The target is aklanonic acid methyl ester cyclase DnrD: MSTDNEIAVQRFYEALATGDTSLVDEALAPDWEAVPALRTGPGADGWKKSIEHLRGAFSGLTVTIADVVESGEMVAVRSVGRGIHVGELLGVEGTGREVEFRASDFHQVVDGRIVRTWHLEDYFGIATQIGLEFTRGA

The starting design is a 65-residue minibinder: MLPEAQVYRLLMAMAPDFKEKSPEAEDEFKEYFNAIVYIPEISKKELFSIINELRKKYGLKELKD

Backbone model:
């Protein structure tokens, strides 16, 4: 049980880190739900599209699982991504700045597949690092 | 609908109001910022509606367009 949970969660982040989105199909249950819903749509396809967007936004992307806590069906993960902002992100074209983005995810894992993920990303931190504060307000 | 970057620029312009109020207000504003990213094609009216709830909570004047 613990090993199956660990494998599914590892694949979730490895898909982002490597661009091998076939790992998403192995990590997620068919009815997987992101909470809140991803802007890229539901299910595995939604996460795959998010990965594609993030990997296009960053050059030299690395993803580090900083902490993992498992209790029953729940696996909490603190992760840190790092890269150079080279493509569109938050509606802003690449700035060439180094960005560190942090995420916290609570995954519910059933039968070795993630069925639900409550997620929070530090987009305010990203906005600060890419210099949105320097531009005129609307 | 606002261009995506303009949504976030408007929000960033509001951040000092919450920072000057308290660390708690600033932290909650960051939570709102991070959640708003997941609302597709948000209008200025919707954005102000959401953020004005938070402004009211911390005793800040409503924003009007």
């Amino acid at each position: 049980m613990s090993t199956d949970n660990e494998i599914a969660v590892q694949r979730f982040y490895e898909a982002l880190a490597t661009g091998d989105t076939s790992l998403v199909d192995e990590a997620l249950a068919p009815d997987w739900e992101a909470v809140p819903a991803l802007r890229t749509g539901p299910g595995a396809d939604g996460w795959k599209k998010s990965i594609e967007h993030l990997r296009g936004a960053f050059s030299g992307l690395t993803v580090t699982i900083a902490d993992v806590v498992e209790s029953g069906e729940m696996v909490a993960v603190r992760s840190v991504g790092r890269g150079i902002h080279v493509g569109e992100l938050l509606g802003v074209e690449g700035t060439g700045r180094e960005v560190e983005f942090r995420a916290s995810d609570f995954h519910q894992v059933v039968d070795g597949r993630i069925v639900r993920t409550w997620h929070l990303e530090d987009y305010f931190g990203i906005a600060t690092q890419i210099g949105l504060e320097f531009t005129r307000g609307a | 609908m606002l261009p995506e970057a303009q949504v976030y620029r408007l929000l960033m312009a509001m951040a000092p109001d919450f920072k000057e109020k308290s660390p708690e207000a600033e932290d909650e504003f960051k939570e709102y910022f991070n959640a708003i990213v997941y609302i597709p094609e948000i209008s200025k009216k919707e954005l102000f509606s959401i953020i004005n709830e938070l402004r009211k909570k911390y005793g800040l004047k409503e924003l009007k367009d």

Every structure and every effect on binding described here comes from computation, not experiment.

Two binder helices meet the site. On helix 1, Glu4 forms a salt bridge and Tyr8 a hydrogen bond with target Arg39, while Arg9 lies against target Leu132 and Thr135. Binder Met12 joins Phe29, Lys30 and Phe33 of helix 2 around target Phe124. Further along helix 2, Asn34, Val37 and Tyr38 meet target Tyr123. Each candidate is made from the baseline, the best design so far, and compared with it.

Problem: If Arg9→Val + Val37→His were adopted, would it be worth keeping for predicted binding?

Solution: No, predicted binding declines sharply. Val9 only grazes target Leu132 and no longer reaches Thr135. His37 keeps the backbone hydrogen bond to target Arg39 and adds hydrogen bonds to Arg39 and Tyr123, while binder Asn34 loses its packing against target Asp122. Extra hydrogen bonds do not guarantee a better design, and the start remains the baseline.

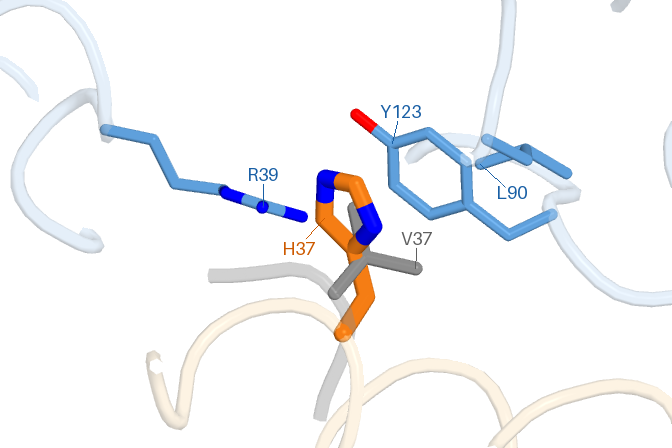
Val37→His is shown near target Arg39, Leu90 and Tyr123, with the old side chain gray, the new one orange and target residues blue. Dashes in these pictures mark polar contacts in a single prediction; the description keeps to bonds found in a majority of the models.

Problem: What is the modelled binding outcome of Arg9→Asn + Lys30→Arg?

Solution: A large reduction. In the baseline, Arg9 rests on target Leu132 and Thr135, and Lys30 on target Phe124. The candidate cannot be placed reliably, so its contacts are unknown. Asparagine may be too short to replace arginine's packing, but either substitution could be responsible.

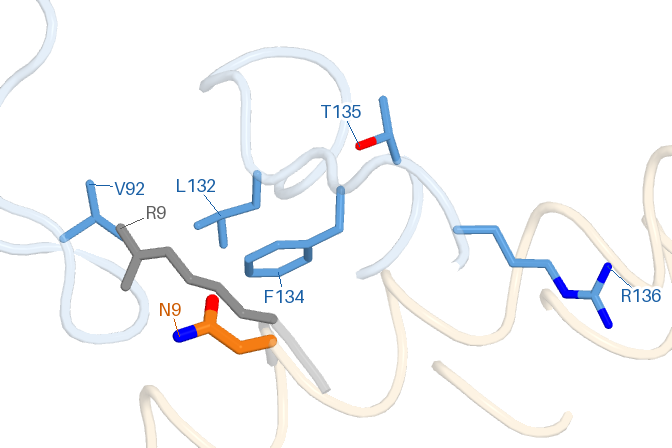
Arg9→Asn is shown with target Leu132, Phe134 and Thr135.

Problem: Which direction does computed binding move with Phe29→Trp + Pro40→Ile?

Solution: Steeply downward. Phe29 originally touches target Phe124, and the binder's loop residue Pro40 just brushes target Arg39. A larger ring might crowd the interface, or replacing proline might loosen the loop, but there is no dependable model of the complex to distinguish these ideas.

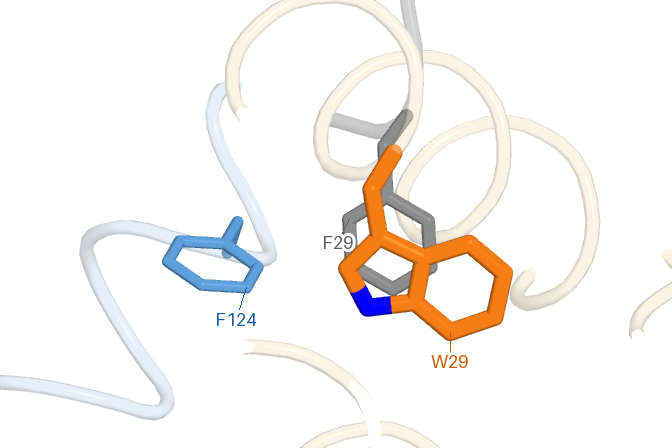
Phe29→Trp appears beside target Phe124.

Problem: Is Glu4→Lys + Tyr38→Pro predicted to be affinity-enhancing, affinity-reducing or neutral?

Solution: Affinity-reducing. Lys4 puts a positive charge beside target Arg39 where a salt bridge stood, which is probably unfavorable. Pro38 still touches target Pro36 and Tyr123 but lacks tyrosine's contact with His119 and hydrogen bond to Glu121. Binder Ala5 also leaves target Gly91, and binder Asn34 loses its bond to the target's Glu121 backbone.

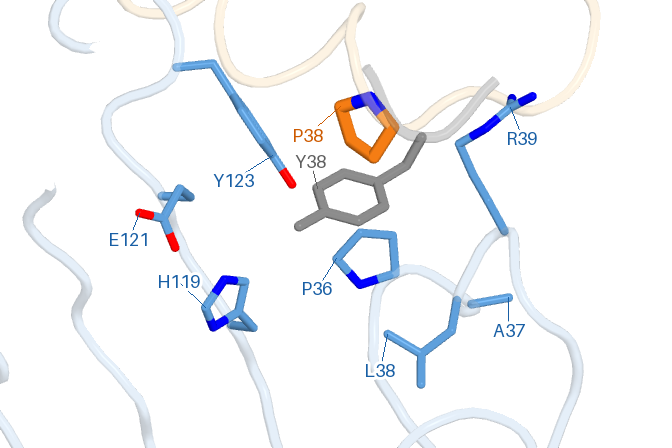
Tyr38→Pro is shown among target Pro36, His119, Glu121 and Tyr123.

Problem: True or false: Arg9→Ala + Phe33→Gln would cost the binder some of its predicted binding?

Solution: True, a great deal is lost. Alanine removes most of the side chain that reaches target Leu132 and Thr135. Glutamine puts a polar amide in place of a ring nestled against target Tyr123, Phe124 and Ala127. Lost packing is a plausible cause, though the candidate's placement is too uncertain to confirm it.

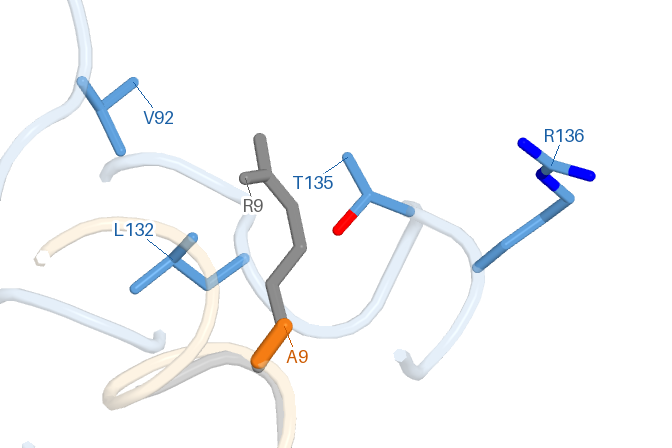
Arg9→Ala is laid onto the baseline's pose, near target Val92, Leu132, Thr135 and Arg136.

Problem: Does Glu4→Lys + Gln6→Glu sacrifice computed binding strength?

Solution: Yes, heavily. Neither new residue holds a stable contact, so the salt bridge to target Arg39 and Gln6's contact with target Ala138 both disappear. Binder Val37 also loses its backbone hydrogen bond to that arginine. Both helices thus give up a link to one target residue, which may explain the size of the drop.

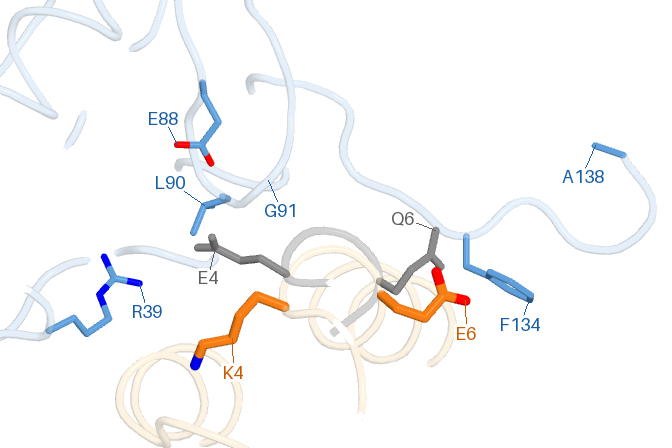
Glu4→Lys + Gln6→Glu is shown with target Arg39, Glu88, Leu90 and Ala138.

Problem: Would Gln6→Glu + Tyr38→Gln be worth keeping, judged by modelled binding?

Solution: No, modelled binding declines. Glu6 lets go of target Ala138, and Gln38 retains target Pro36 and Tyr123 but not His119 or Glu121. Elsewhere, packing against target Gly91 and Leu132 is reduced. Yet binder Met12 gains target Phe134, binder Asp17 forms a salt bridge with target Arg136, and the backbone of binder Ile39 bonds to target Arg39. These mixed changes do not clearly explain the result.

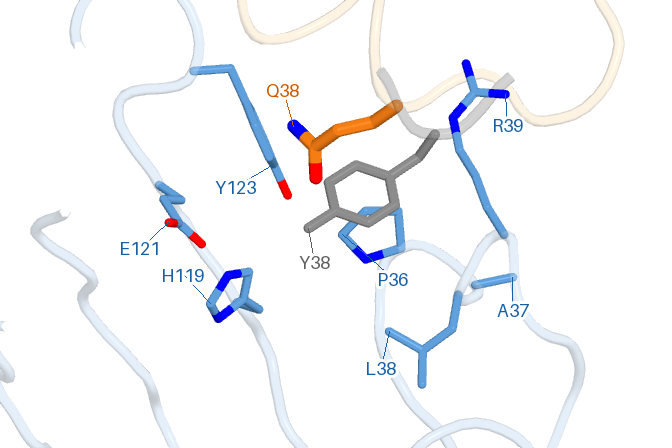
Tyr38→Gln appears with target Pro36, His119, Glu121 and Tyr123.

Problem: What binding outcome is expected from Glu4→Leu + Tyr8→Arg?

Solution: A severe reduction. Both original residues make polar contacts with target Arg39 and lean on Leu90. Removing an acid while adding a positive charge plausibly makes helix 1 a poor partner for that arginine, although no trustworthy arrangement of the complex emerges.

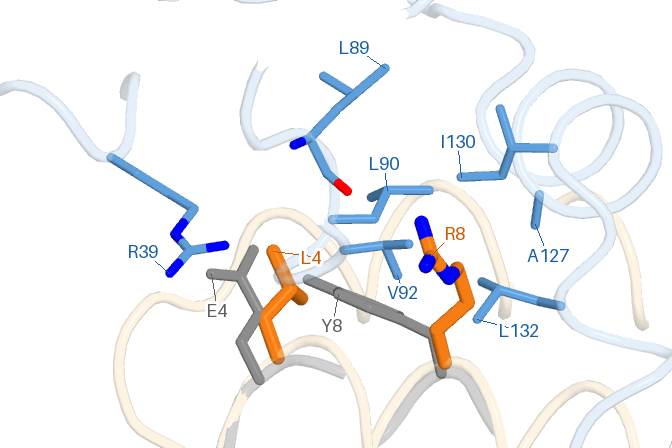
Glu4→Leu + Tyr8→Arg is laid onto the baseline's pose, near target Arg39, Leu90 and Leu132.

Problem: Which way does predicted binding move with Glu4→Met + Phe29→Tyr?

Solution: Far downward. Tyr29 meets target Phe124 as phenylalanine does, and binder Met12 gains a contact with target Ala127. Met4, however, finds no lasting partner, giving up target Arg39, Leu90 and Gly91. The contacts point toward position 4, though the added hydroxyl at 29 is not tested separately.

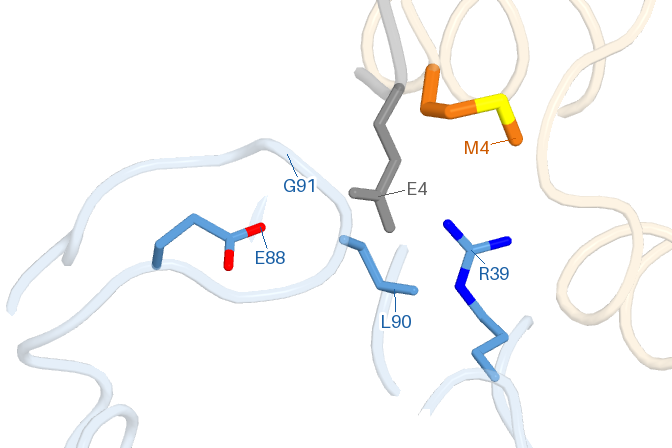
Glu4→Met is shown near target Arg39, Glu88, Leu90 and Gly91.

Problem: Does Glu4→Asp + Tyr38→Phe enhance computed affinity, reduce it or leave it unchanged?

Solution: It reduces computed affinity. Asp4 preserves the salt bridge with target Arg39, but the shorter acid no longer rests on Leu90 and Gly91. Phe38 stays against target Pro36 and Tyr123, loses His119 and has no hydroxyl to offer Glu121. Even two conservative substitutions can together carry a cost.

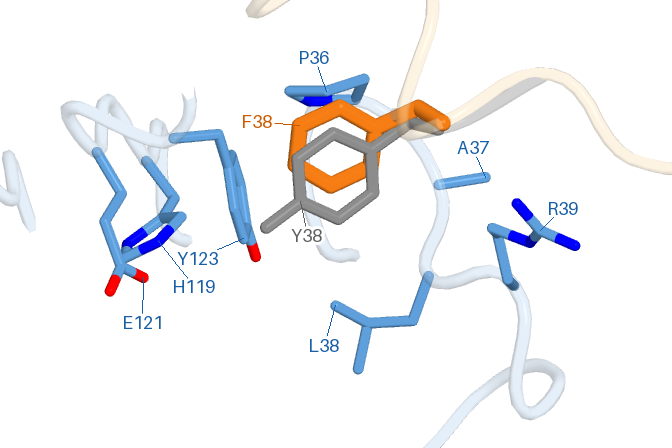
Tyr38→Phe is shown beside target Pro36, His119, Glu121 and Tyr123.

Problem: Is modelled binding strength sacrificed with Glu4→Leu + Met12→Leu?

Solution: Yes, by a wide margin. Leu4 cannot form a salt bridge with target Arg39, and branched Leu12 may fit less well than flexible methionine against target Phe124 and Glu133. Both explanations are inferences from the baseline, since the candidate has no convincing bound position.

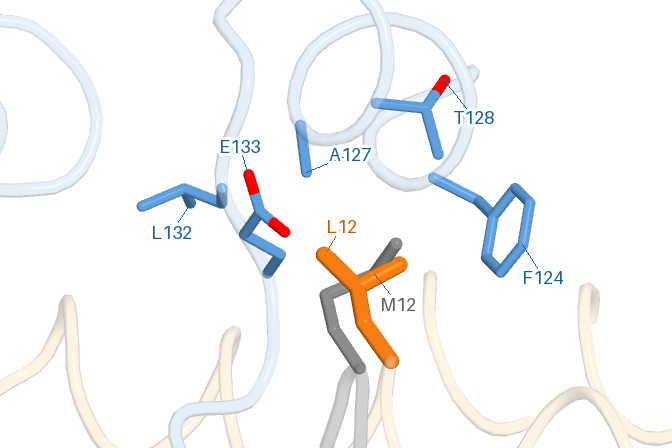
Met12→Leu appears with target Phe124, Ala127, Leu132 and Glu133.

Problem: True or false: Glu4→Thr + Tyr8→Phe is expected to cost the binder some binding?

Solution: True, and the expected loss is large. The pair removes the charge and the hydroxyl through which helix 1 engages target Arg39. Phenylalanine could in principle still cover target Leu90, but how this candidate sits on the target is unresolved.

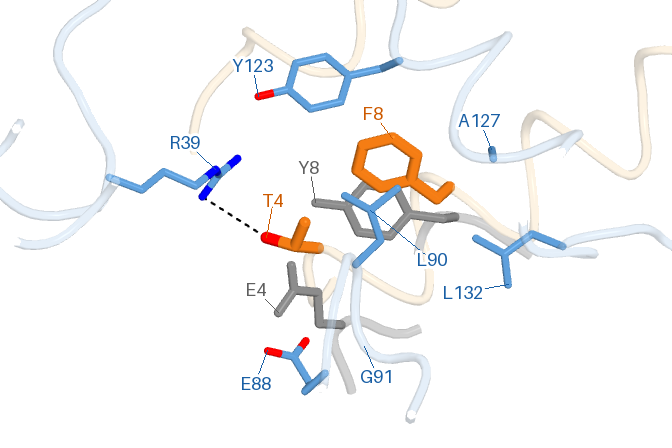
Glu4→Thr + Tyr8→Phe is shown with target Arg39, Leu90, Tyr123 and Leu132.

Problem: If Glu4→Lys + Arg9→Tyr were adopted, would predicted binding justify keeping it?

Solution: No, predicted binding falls greatly. Lysine reverses the charge facing target Arg39, and tyrosine puts a rigid ring where a flexible chain lies along target Leu132 and Thr135. Without a reliable complex, the new contacts are unknown. The starting design is still the baseline.

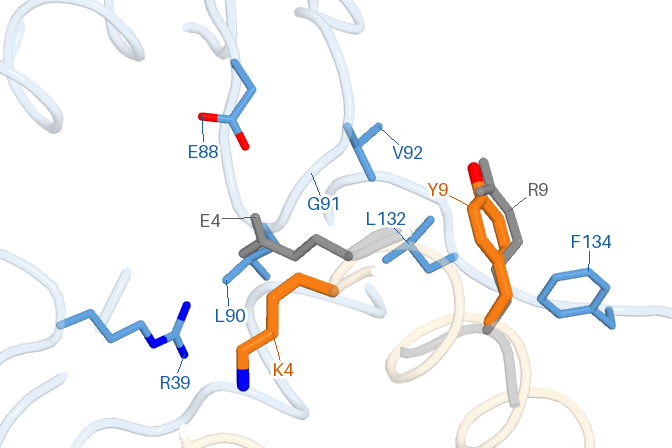
Glu4→Lys + Arg9→Tyr appears near target Arg39, Leu90, Leu132 and Phe134.

Problem: What is the computed binding outcome of Gln6→Val + Tyr38→Thr?

Solution: An improvement, and this candidate becomes the baseline. Val6 gives up target Ala138, while Thr38 keeps only target Pro36 and Tyr123. The gains lie elsewhere: binder Tyr8 now reaches target Tyr123 and Ala127, and binder Glu4 settles against target Arg39, away from the like charge of Glu88. Binder Glu4 and Ala5 both leave target Gly91.

Helix 1 may simply be better seated, though neither substitution can be credited alone. Threonine loses target His119 and Glu121 just as proline, glutamine and phenylalanine do, so those lost contacts alone seem insufficient to explain the earlier declines.

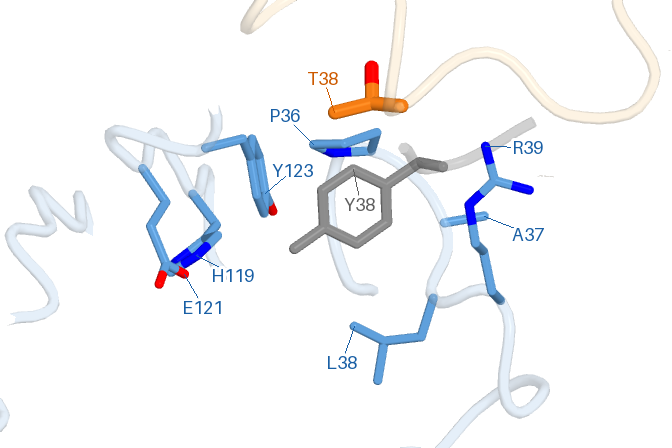
Tyr38→Thr is shown among target Pro36, His119, Glu121 and Tyr123.

Problem: Which direction does modelled binding take with Glu4→Phe + Ala13→Gly?

Solution: Sharply downward. Phe4 touches target Arg39 and Leu90 as glutamate does, but without the salt bridge, suggesting that packing cannot replace charge here. Gly13 trades a faint contact with target Arg136 for one with Phe134, and binder Thr38 loses target Tyr123.

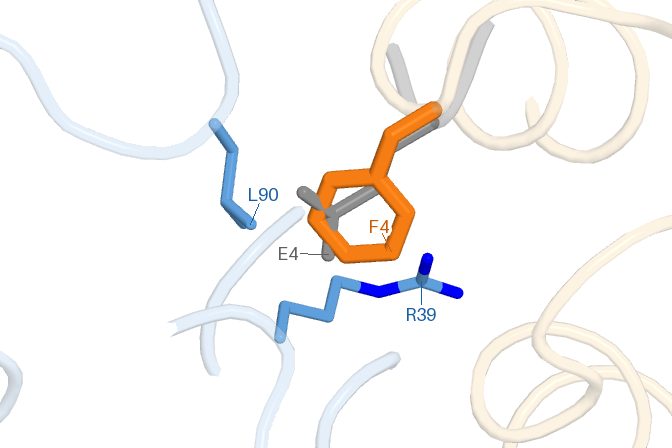
Glu4→Phe appears beside target Arg39 and Leu90.

Problem: Is Phe33→Met + Ile39→Val expected to be affinity-enhancing, affinity-reducing or neutral?

Solution: Strongly affinity-reducing, with no credible placement predicted. In the baseline, Phe33 lies against target Tyr123 and Phe124, aromatic residues that methionine may match poorly. Binder Ile39 bonds to target Arg39 through its backbone, something valine could also do, although it might alter the loop.

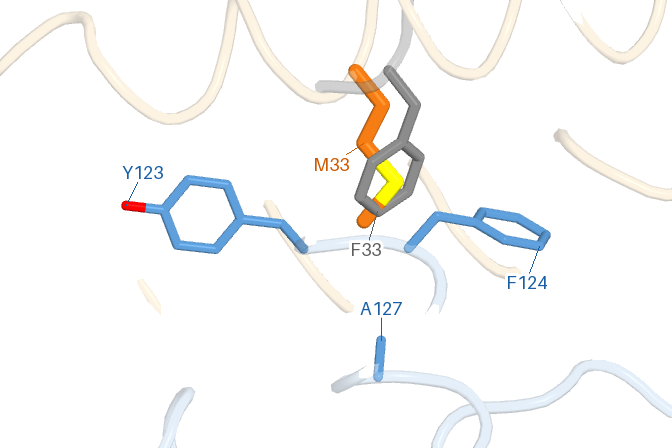
Phe33→Met is shown with target Tyr123, Phe124 and Ala127.

Problem: Does Glu4→Leu + Tyr8→His sacrifice predicted binding strength?

Solution: Yes, a great deal. Leu4 touches target Arg39 but loses the salt bridge and Leu90. The smaller His8 keeps target Leu90 and Leu132 without reaching Tyr123 or Ala127, and binder Thr38 also parts from target Tyr123. A new contact between binder Ala13 and target Phe134 apparently cannot compensate.

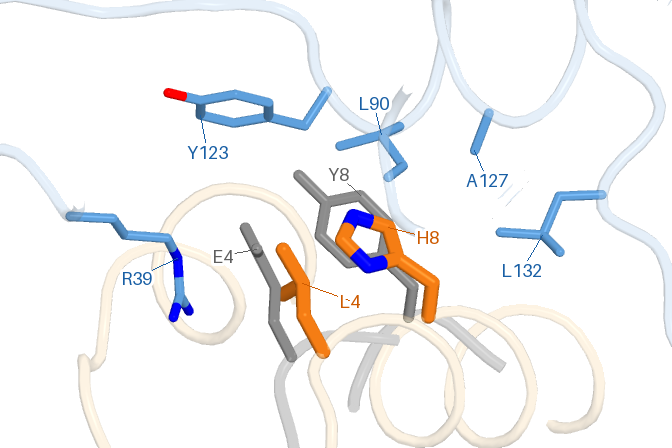
Glu4→Leu + Tyr8→His appears among target Arg39, Leu90, Tyr123, Ala127 and Leu132.

Problem: True or false: Ala15→Gly + Pro16→Gln would cost the binder some computed binding?

Solution: False; it gains computed binding and becomes the baseline. The new residues touch little themselves: Gly15 gives up target Phe124 and skims Phe134, while Gln16 brushes target Phe134, Thr135 and Arg136, where proline has no persistent contact. Nearby, however, binder Met12 and Ala13 form backbone-to-backbone hydrogen bonds with target Thr135 and Gly137, respectively, and binder Asp17 forms a salt bridge with target Arg136.

Some packing goes, as binder Met12, Phe29 and Phe33 lose target Ala127, Phe124 and Tyr123, respectively. Removing a rigid proline and adding a flexible glycine may let helix 1 accommodate the target's terminal loop, but their effects cannot be separated.

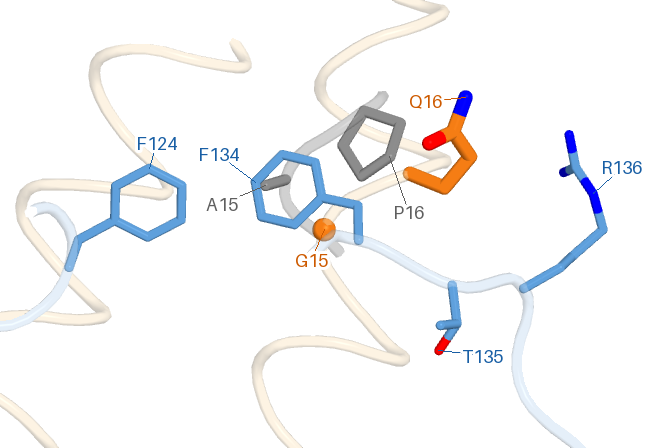
Ala15→Gly + Pro16→Gln is shown with target Phe124, Phe134, Thr135 and Arg136.

Problem: Would Tyr8→Trp + Phe29→Trp be worth keeping for modelled binding?

Solution: No, modelled binding drops steeply, and the baseline stands. Tyr8 fits among target Leu90, Tyr123, Ala127 and Leu132, and Phe29 now rests on target Phe134. Tryptophan may be too bulky at either place, consistent with the earlier candidate containing Trp29, but no dependable structure shows a clash.

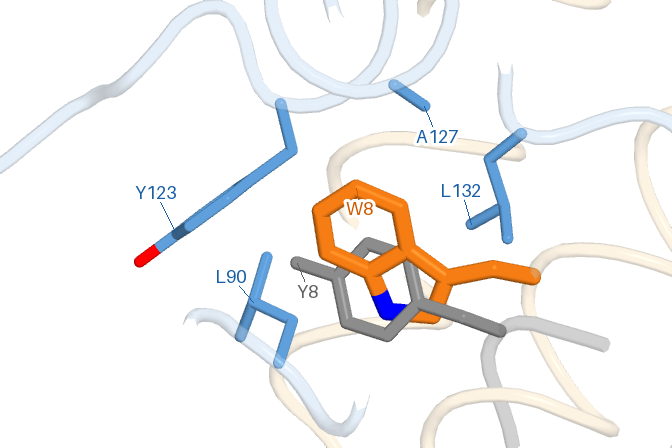
Tyr8→Trp appears among target Leu90, Tyr123, Ala127 and Leu132.

The best design carries Gln6→Val + Ala15→Gly + Pro16→Gln + Tyr38→Thr. Its interface is modelled with confidence, and it is predicted to bind far better than the start.

Its sequence is: MLPEAVVYRLLMAMGQDFKEKSPEAEDEFKEYFNAIVTIPEISKKELFSIINELRKKYGLKELKD

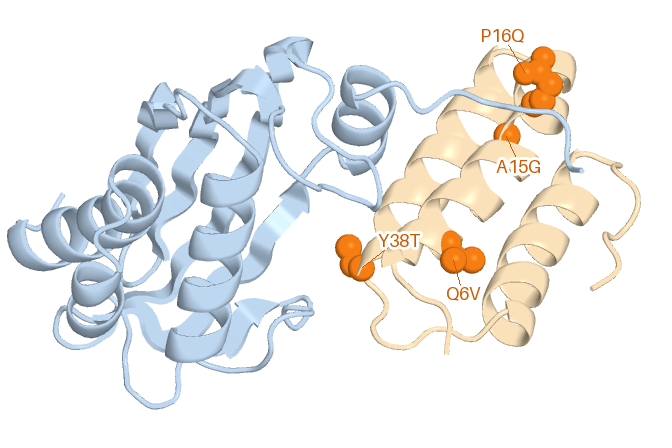
The whole final complex is shown with the target pale blue, the binder pale orange and the side chains that differ from the start as orange spheres.

The predictions favor a binder that engages three parts of DnrD. At target Arg39 and Leu90, they favor glutamate at binder position 4, supplying both charge and reach, with the backbones of binder Val37 and Ile39 also bonding to the arginine. Around target Tyr123 and Phe124, they favor aromatic binder residues Tyr8 and Phe33, flexible Met12, the long chain of Lys30, and Asn34, whose amide bonds to the target backbone. A compact threonine serves at 38 when paired with valine at 6. Along the target's terminal loop, they favor binder Gly15 with Gln16. That pair accompanies backbone hydrogen bonds from binder positions 12 and 13, salt bridges from binder Asp17 and Glu20 to target Arg136, and packing of binder Lys19, Glu26 and Phe29 around target Phe134.

The predictions disfavor candidates that replace binder Glu4, Tyr8, Arg9, Met12 or Phe33, or enlarge Phe29. Because every substitution is tested with a partner, these warnings are firmest where they recur, above all for the glutamate facing target Arg39.